A glutamate on a loop, with a histidine close by on either side, is the landmark of this site on the cyclin-dependent kinases regulatory subunit. The binder is a nanobody of 112 residues. All structures and binding effects here are model predictions, and experiments might show otherwise.

Target sequence: MSHKQIYYSDKYDDKEFEYRHVMLPKDIAKLVPKTHLMSESEWRNLGVQQSQGWVHYMIHEPEPHILLFRRPLPKKPKK

Starting nanobody: EVQLVESGGGLVQAGGSLRLSCVASGIISGNRMMAWYRQPPGNERDWVATILGGYLNYADSVKGRFTVSRDNAKNTLYLQMNSLEPEDTATYYCWDLIRLIWGQGTLVTVSS

A model of the two together, with the target as the first chain:
């Protein structure tokens, strides 16, 4: 019996971006395109549920079931 | 600034073992995704292994012989290499898959 649950990692940030990765079950992972980075609608159609602004920014070809996301951090307000 | 420094490479006889280390400044703690790659002489870099929290995955060519582990207190990623073969000869790199940065590499030479 396989689990159909998508795994969402903790977030990590640097000065400009926060990052996370999402692991898909094998059945869903077969549907991931290998030729282009997914748009928001594409990865939402796979069942990925996360807030707005996340960008699929890199394909890790040896492990296509692992989706790599980043989004910009909010800028600090000027005084 | 993030830095990755590999060490532990050297010359070893076939059938032997080595443990490689990758020390990072503040980026490999917790559930961060890291990988080992290797570049055989005159060839492209090949994926070796990935670690992410409790998830571990290995290239078929190293399964059962290599083990990745992490020591969060020391901010260090390890690659334990057993039953080494001449085909394992390469420069080994750790790779931060989130920030897309490499270390400088450590050379492993396996003699027959």
């Amino acid at each position: 019996m396989s689990h159909k649950q998508i795994y969402y990692s903790d977030k990590y940030d640097d000065k400009e971006f926060e990052y996370r990765h999402v692991m898909l079950p094998k059945d869903i992972a077969k549907l991931v395109p290998k030729t282009h980075l997914m748009s928001e609608s594409e990865w939402r159609n796979l069942g990925v549920q996360q807030s707005q602004g996340w960008v699929h920014y890199m394909i890790h070809e040896p492990e296509p079931h692992i989706l790599l996301f980043r989004r910009p951090l909010p800028k600090k307000p000027k005084k | 600034e993030v830095q990755l420094v590999e060490s532990g490479g050297g010359l070893v006889q076939a059938g032997g073992s080595l443990r490689l280390s990758c020390v990072a400044s503040g980026i490999i703690s917790g559930n961060r995704m890291m990988a080992w790659y290797r570049q055989p002489p005159g060839n492209e870099r090949d994926w070796v292994a990935t670690i992410l929290g409790g998830y571990l995955n290995y290239a078929d060519s190293v399964k059962g012989r290599f083990t990745v582990s992490r020591d969060n207190a020391k901010n260090t990623l390890y690659l334990q290499m057993n039953s080494l073969e001449p085909e394992d000869t390469a420069t080994y790199y750790c790779w931060d898959l989130i920030r897309l940065i490499w270390g400088q590499g450590t050379l492993v030479t396996v003699s027959s």

Numbering runs sequentially along each chain and follows no antibody scheme. The target's glutamate is E63, and it starts out hydrogen-bonded to T50, Y55 and N57 of the binder's CDR2. The binder's CDR1 reaches target Y12, H60 and I66, while its CDR3 lies against target Y19, Y57, M58 and H60. Each round mutates the running best, initially this starting nanobody.

Round 1 is R32E+I98V. In CDR1, R32 rests on target Y12; in CDR3, I98 touches target Y19 and makes a backbone hydrogen bond to target Y57. Due to this pair, the predicted interaction is reinforced, and the variant becomes the running best. V98 keeps both contacts and adds target Y12, which E32 only grazes. The smaller valine may sit better among the tyrosines, but neither mutation is tested alone.

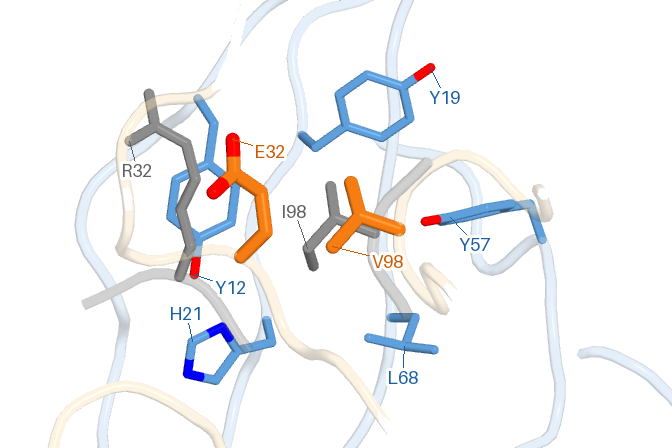
R32E+I98V near target Y12, Y19 and Y57, with old side chains gray, new ones orange and target residues blue. Each close-up shows one of several predicted models, with close polar atoms joined by dashes; the text follows the consensus of the predictions, so the two can differ.

Round 2 is T50N, at a CDR2 threonine that now hydrogen-bonds to target H60 and E63. Per the model, it probably impairs recognition severely. The nanobody can no longer be placed reliably. Asparagine is also polar, so the bonds here may depend on the exact position of threonine's hydroxyl.

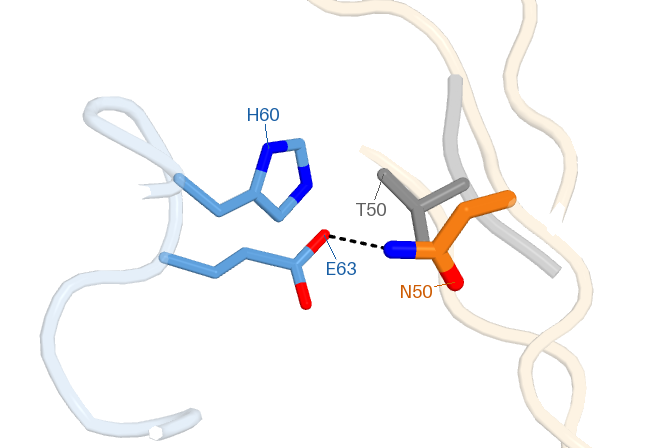
T50N beside target H60 and E63.

Round 3 combines I28T+E32L+M33P+V98I. Binder I28 has no steady partner, E32 grazes target Y12, M33 lies on target H60 and I66, and V98 meets target Y12, Y19 and Y57. In the predictions this set roughly matches the running best, and it is not kept. T28 stays free, while L32, P33 and I98 all touch target Y12. P33 also reaches target H21, and the backbone bond to target Y57 passes to binder L97. Gains and losses may cancel.

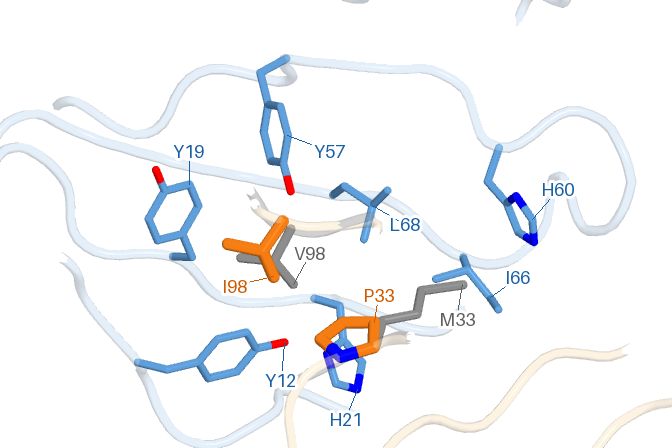
V98I and M33P among target Y12, Y19, H21, Y57 and H60.

Round 4 is M33V+R99V. Binder M33 lies on target H60 and I66, and R99 in CDR3 forms a salt bridge with target D14. With these mutations the modelled interaction is strengthened, and both are carried forward. V33 turns to target Y12, V99 hardly reaches D14, and binder L97 gains target L68. A shorter residue at 33 may let CDR3 settle closer, though its share is not isolated.

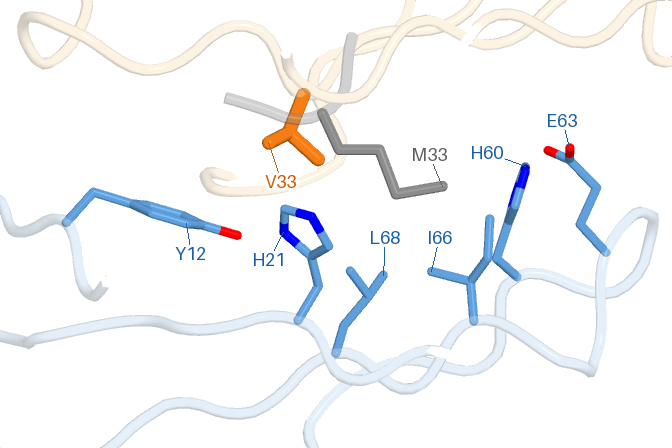
M33V with target Y12, H60, I66 and L68.

Round 5 is L97F. This CDR3 leucine sits against target M58, H60 and L68, with a backbone hydrogen bond to target Y57. The model indicates that the mutation probably enhances recognition, so it joins the running best. F97 has the same partners, and its larger, flat ring plausibly fills the space between them more completely.

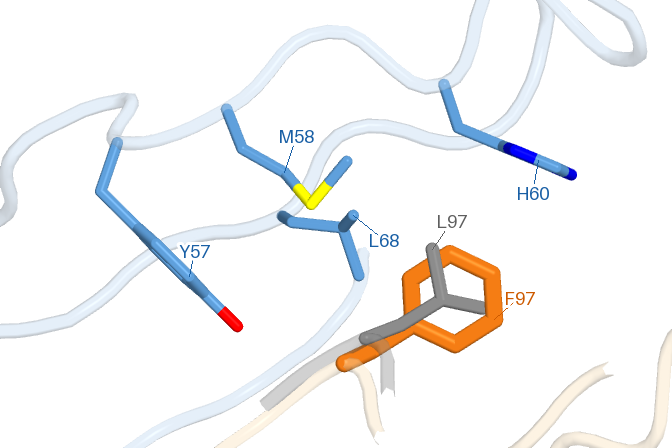
L97F among target Y57, M58, H60 and L68.

Round 6 is T50Y, replacing the threonine bonded to target H60 and E63. The variant is predicted to underperform the running best by far. No dependable binding arrangement emerges. Tyrosine keeps a hydroxyl but carries it on a bulky ring, probably too far out to make the same bonds.

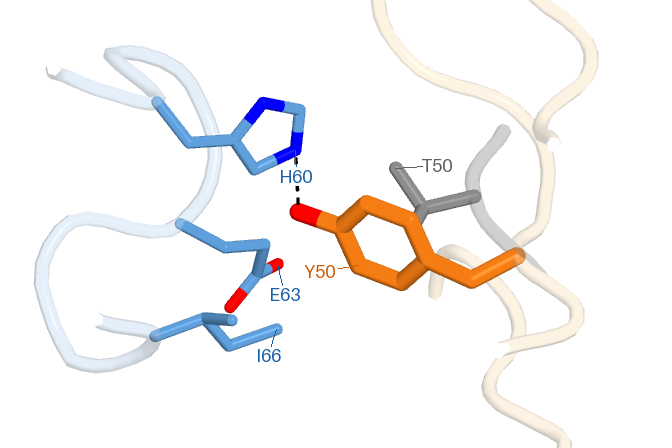
T50Y near target H60, E63 and I66.

Round 7 is Y55G+F97I. In CDR2, Y55 lies against target M23, E63 and I66 and hydrogen-bonds to E63 and H65; F97 holds the contacts seen in round 5. Due to the pair, the computed interaction is badly undermined. G55 has no lasting contact, and I97 keeps target M58 and H60 but loses L68 and the bond to Y57. Removing either ring could explain the loss.

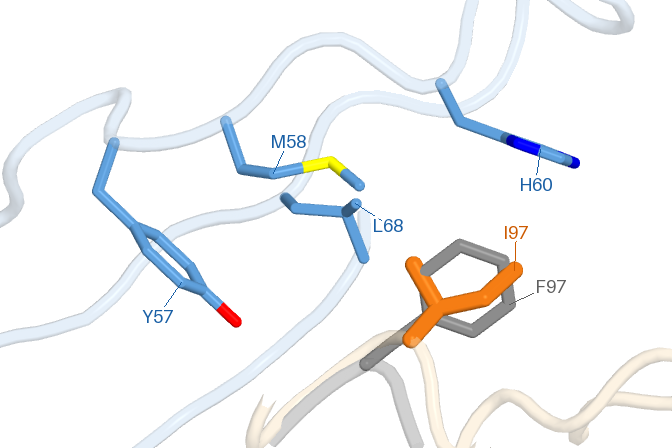
F97I with target Y57, M58, H60 and L68.

Round 8 is Y55T, changing only the tyrosine that spans target M23, E63, H65 and I66. Per the model, recognition probably suffers greatly. The complex has no trustworthy pose. Threonine offers a hydroxyl, but presumably lacks both the reach for the polar partners and the surface to cover the nonpolar ones.

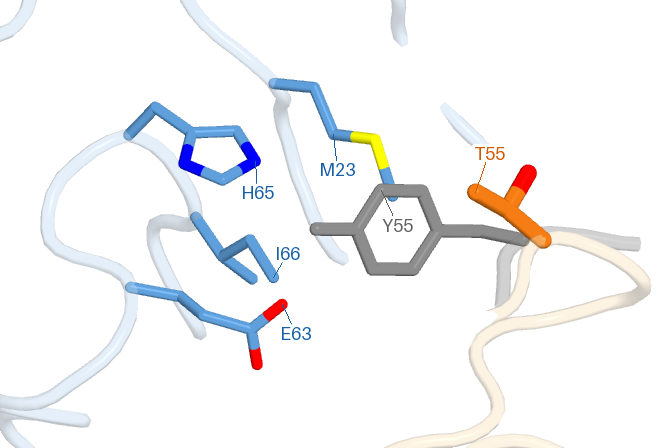
Y55T laid onto the earlier design's pose, beside target M23, E63, H65 and I66.

Round 9 is I28M+F97V. In the running best, CDR1's I28 touches target D13 and D14, and F97 meets target Y57, M58, H60 and L68. The pair's predicted standing is far below the running best. M28 finds no stable partner, and V97 retains only H60. Valine seems too small for the space the ring occupies, although I28M may contribute.

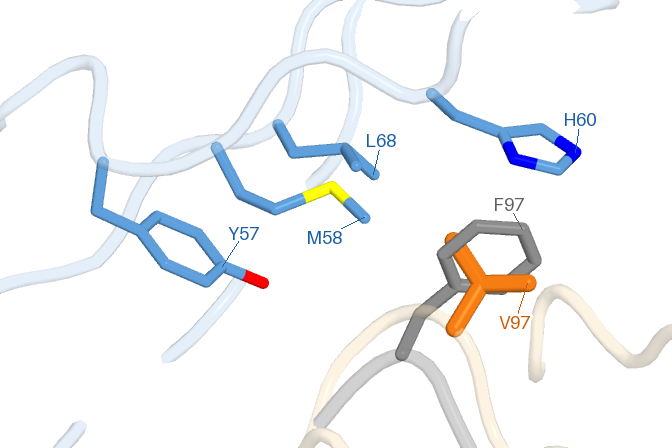
F97V among target Y57, M58, H60 and L68.

Round 10 combines N31L+V33A+L56I+V99R. Binder N31 and V33 touch target Y12, while L56 and V99 have no steady partners. Through this set the predicted interaction is reinforced, and all four mutations are kept. A33 stays on Y12, L31 and I56 make no lasting contact, and R99 restores the salt bridge to target D14. Binder S29 gains a hydrogen bond to the backbone of target D13, and binder E32 and V98 settle on target Y12 and D14, respectively. A better fit along this acidic strand may be the cause, but no single mutation can take the credit.

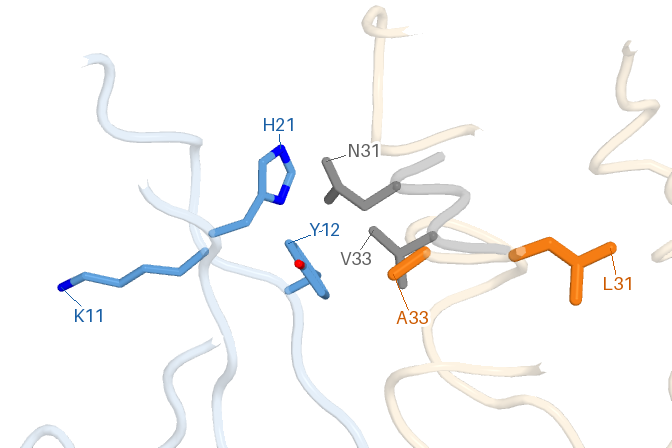
V33A and N31L near target K11, Y12 and H21.

Round 11 is S29N+Y55I. Binder S29 bonds to the backbone of target D13, and Y55 spans target M23, E63, H65 and I66. According to the model, the pair probably impairs recognition sharply. N29 adds a hydrogen bond to D13, but I55 keeps only M23, and binder R99 loses its salt bridge. Isoleucine cannot supply tyrosine's hydrogen bonds, which likely accounts for part of the decline.

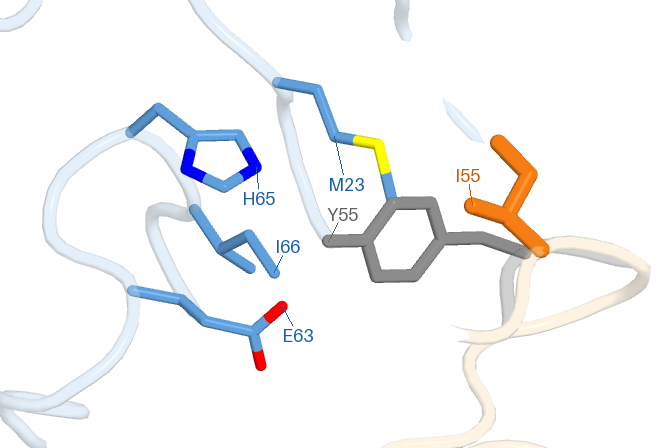
Y55I beside target M23, E63, H65 and I66.

Round 12 is F97W, at the ring lying against target M58, H60 and L68. It is predicted to fall far short of the running best. W97 keeps the same partners, but binder W95 comes off target M58 and R99 lies less closely on target D14. The indole may be too large, displacing its CDR3 neighbours.

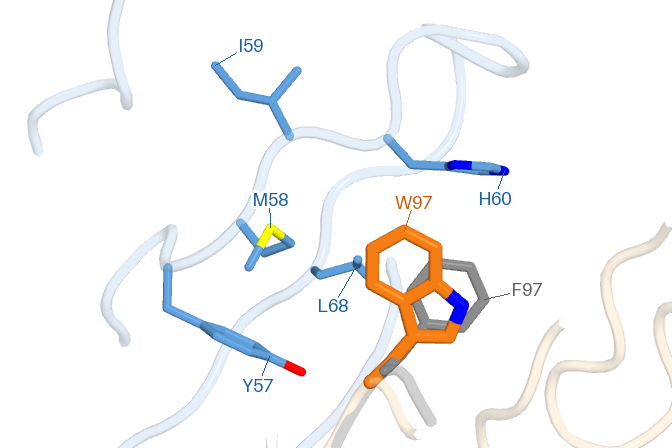
F97W among target Y57, M58, H60 and L68.

Round 13 is G53S, at a CDR2 glycine that just brushes target H21. The modelled interaction is essentially undisturbed, and the running best keeps its glycine. S53 lightly touches target Y12 and H21, suggesting room for a small side chain but little to gain from it.

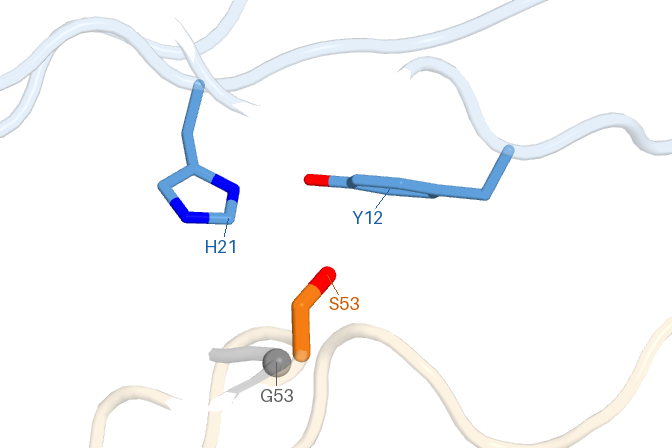
G53S near target Y12 and H21.

Round 14 is A33I+N57H. Binder A33 rests on target Y12, and binder N57 hydrogen-bonds to target E63. Per the model, the pair probably weakens recognition a great deal. Both new residues keep those contacts, and H57 also presses against E63, while binder Y55 loses its packing there. Crowding is possible, but the contacts do not clearly explain so large a drop.

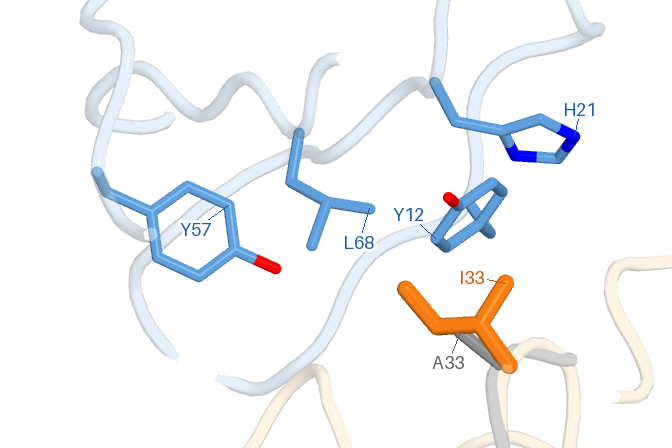
A33I with target Y12, H21, Y57 and L68.

Round 15 combines A33I+L52F+N57E+F97Y. Binder A33 touches target Y12, L52 in CDR2 covers target H21 and I66, N57 bonds to target E63, and F97 meets target Y57, M58, H60 and L68. In the predictions this set trails the running best by a wide margin. No reliable pose is found. Three side chains grow at packed positions and a negative charge arrives beside E63, and any of these could be responsible.

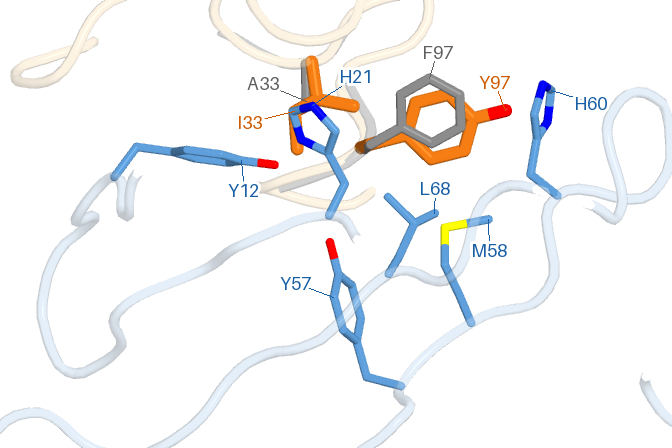
F97Y and A33I laid onto the earlier design's pose, near target Y12, M58, H60 and L68.

Round 16 is L52D+R99N. Binder L52 covers target H21 and I66, and R99 pairs with target D14. Due to these mutations, the predicted interaction is severely undermined. The nanobody's placement becomes uncertain. Burying a carboxylate against I66 is probably costly, and neutral asparagine cannot replace the salt bridge.

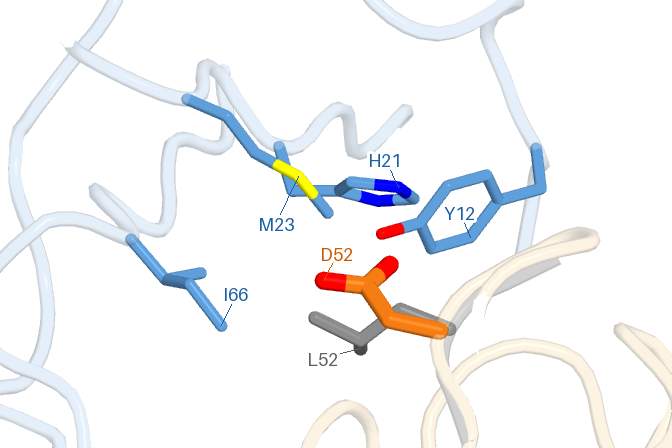
L52D laid onto the earlier design's pose, near target H21, M23 and I66.

Round 17 is Y55A+R99N, changing the tyrosine on target M23, E63, H65 and I66 and the arginine on target D14. The model suggests that recognition is probably much poorer. A55 only skims M23, N99 has no steady partner, and binder S29 loses its bond to target D13. Since round 4 tolerates losing the arginine, the missing tyrosine is the likelier cause.

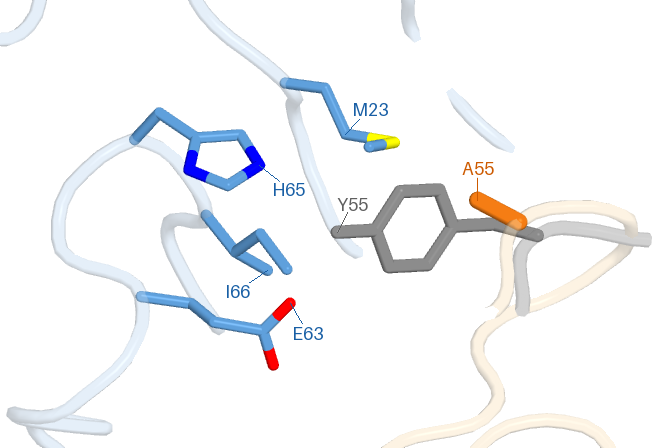
Y55A beside target M23, E63, H65 and I66.

Round 18 combines S29A+L52F+Y55D+N57A. Binder S29 bonds to the backbone of target D13, L52 covers target H21 and I66, and Y55 and N57 both bond to target E63. The set is predicted to underperform the running best heavily. The nanobody shifts, and none of the new residues holds a contact. Removing hydrogen-bond donors from around E63 while adding an acid nearby probably dislodges CDR2.

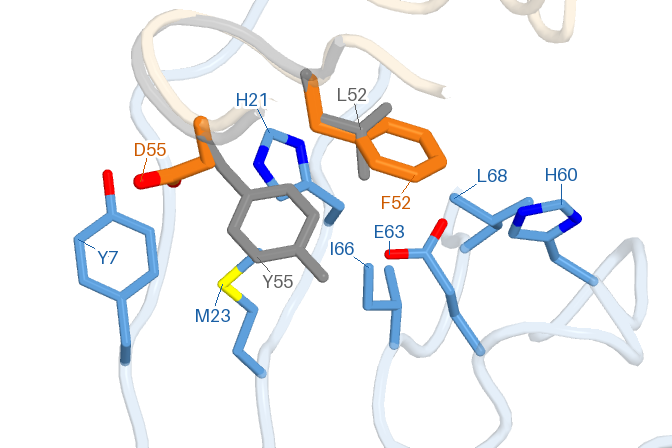
L52F and Y55D with target H21, M23, E63 and I66.

The best design overall is the one from round 10. It differs from the start by N31L+R32E+M33A+L56I+L97F+I98V and is predicted to bind far better, with a confidently modelled interface.

Final nanobody: EVQLVESGGGLVQAGGSLRLSCVASGIISGLEAMAWYRQPPGNERDWVATILGGYINYADSVKGRFTVSRDNAKNTLYLQMNSLEPEDTATYYCWDFVRLIWGQGTLVTVSS

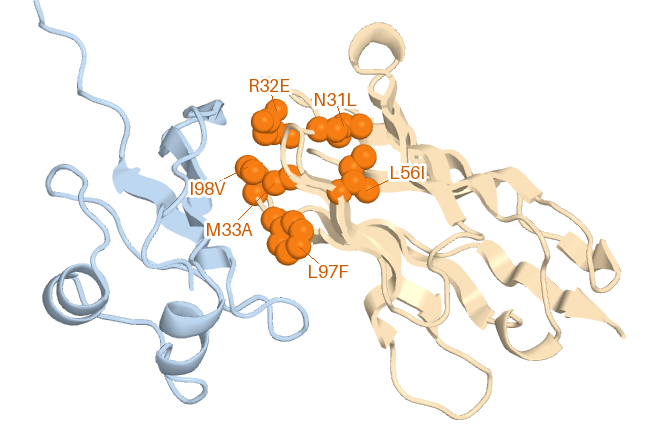
The whole final complex, with the target pale blue, the binder pale orange and side chains that differ from the start as orange spheres.

The predictions favor a binder that surrounds target E63 with neutral hydrogen-bond donors: a compact threonine at 50, a tyrosine at 55 whose ring also covers target M23 and I66, and an asparagine at 57. They also favor phenylalanine at binder 97, against target M58, H60 and L68, where leucine does less well and tryptophan much worse. Single mutations support the choices at 50, 55 and 97.

On the weaker evidence of combined mutations rest that asparagine and the binder's leucine at 52 over target H21 and I66, a small residue at 33 and valine at 98 by target Y12, and an arginine at 99 that suits target D14 but appears optional. The predictions argue against removing the ring at binder 55, enlarging 50, straying from phenylalanine's size at 97, or placing acidic side chains at 52, 55 or 57.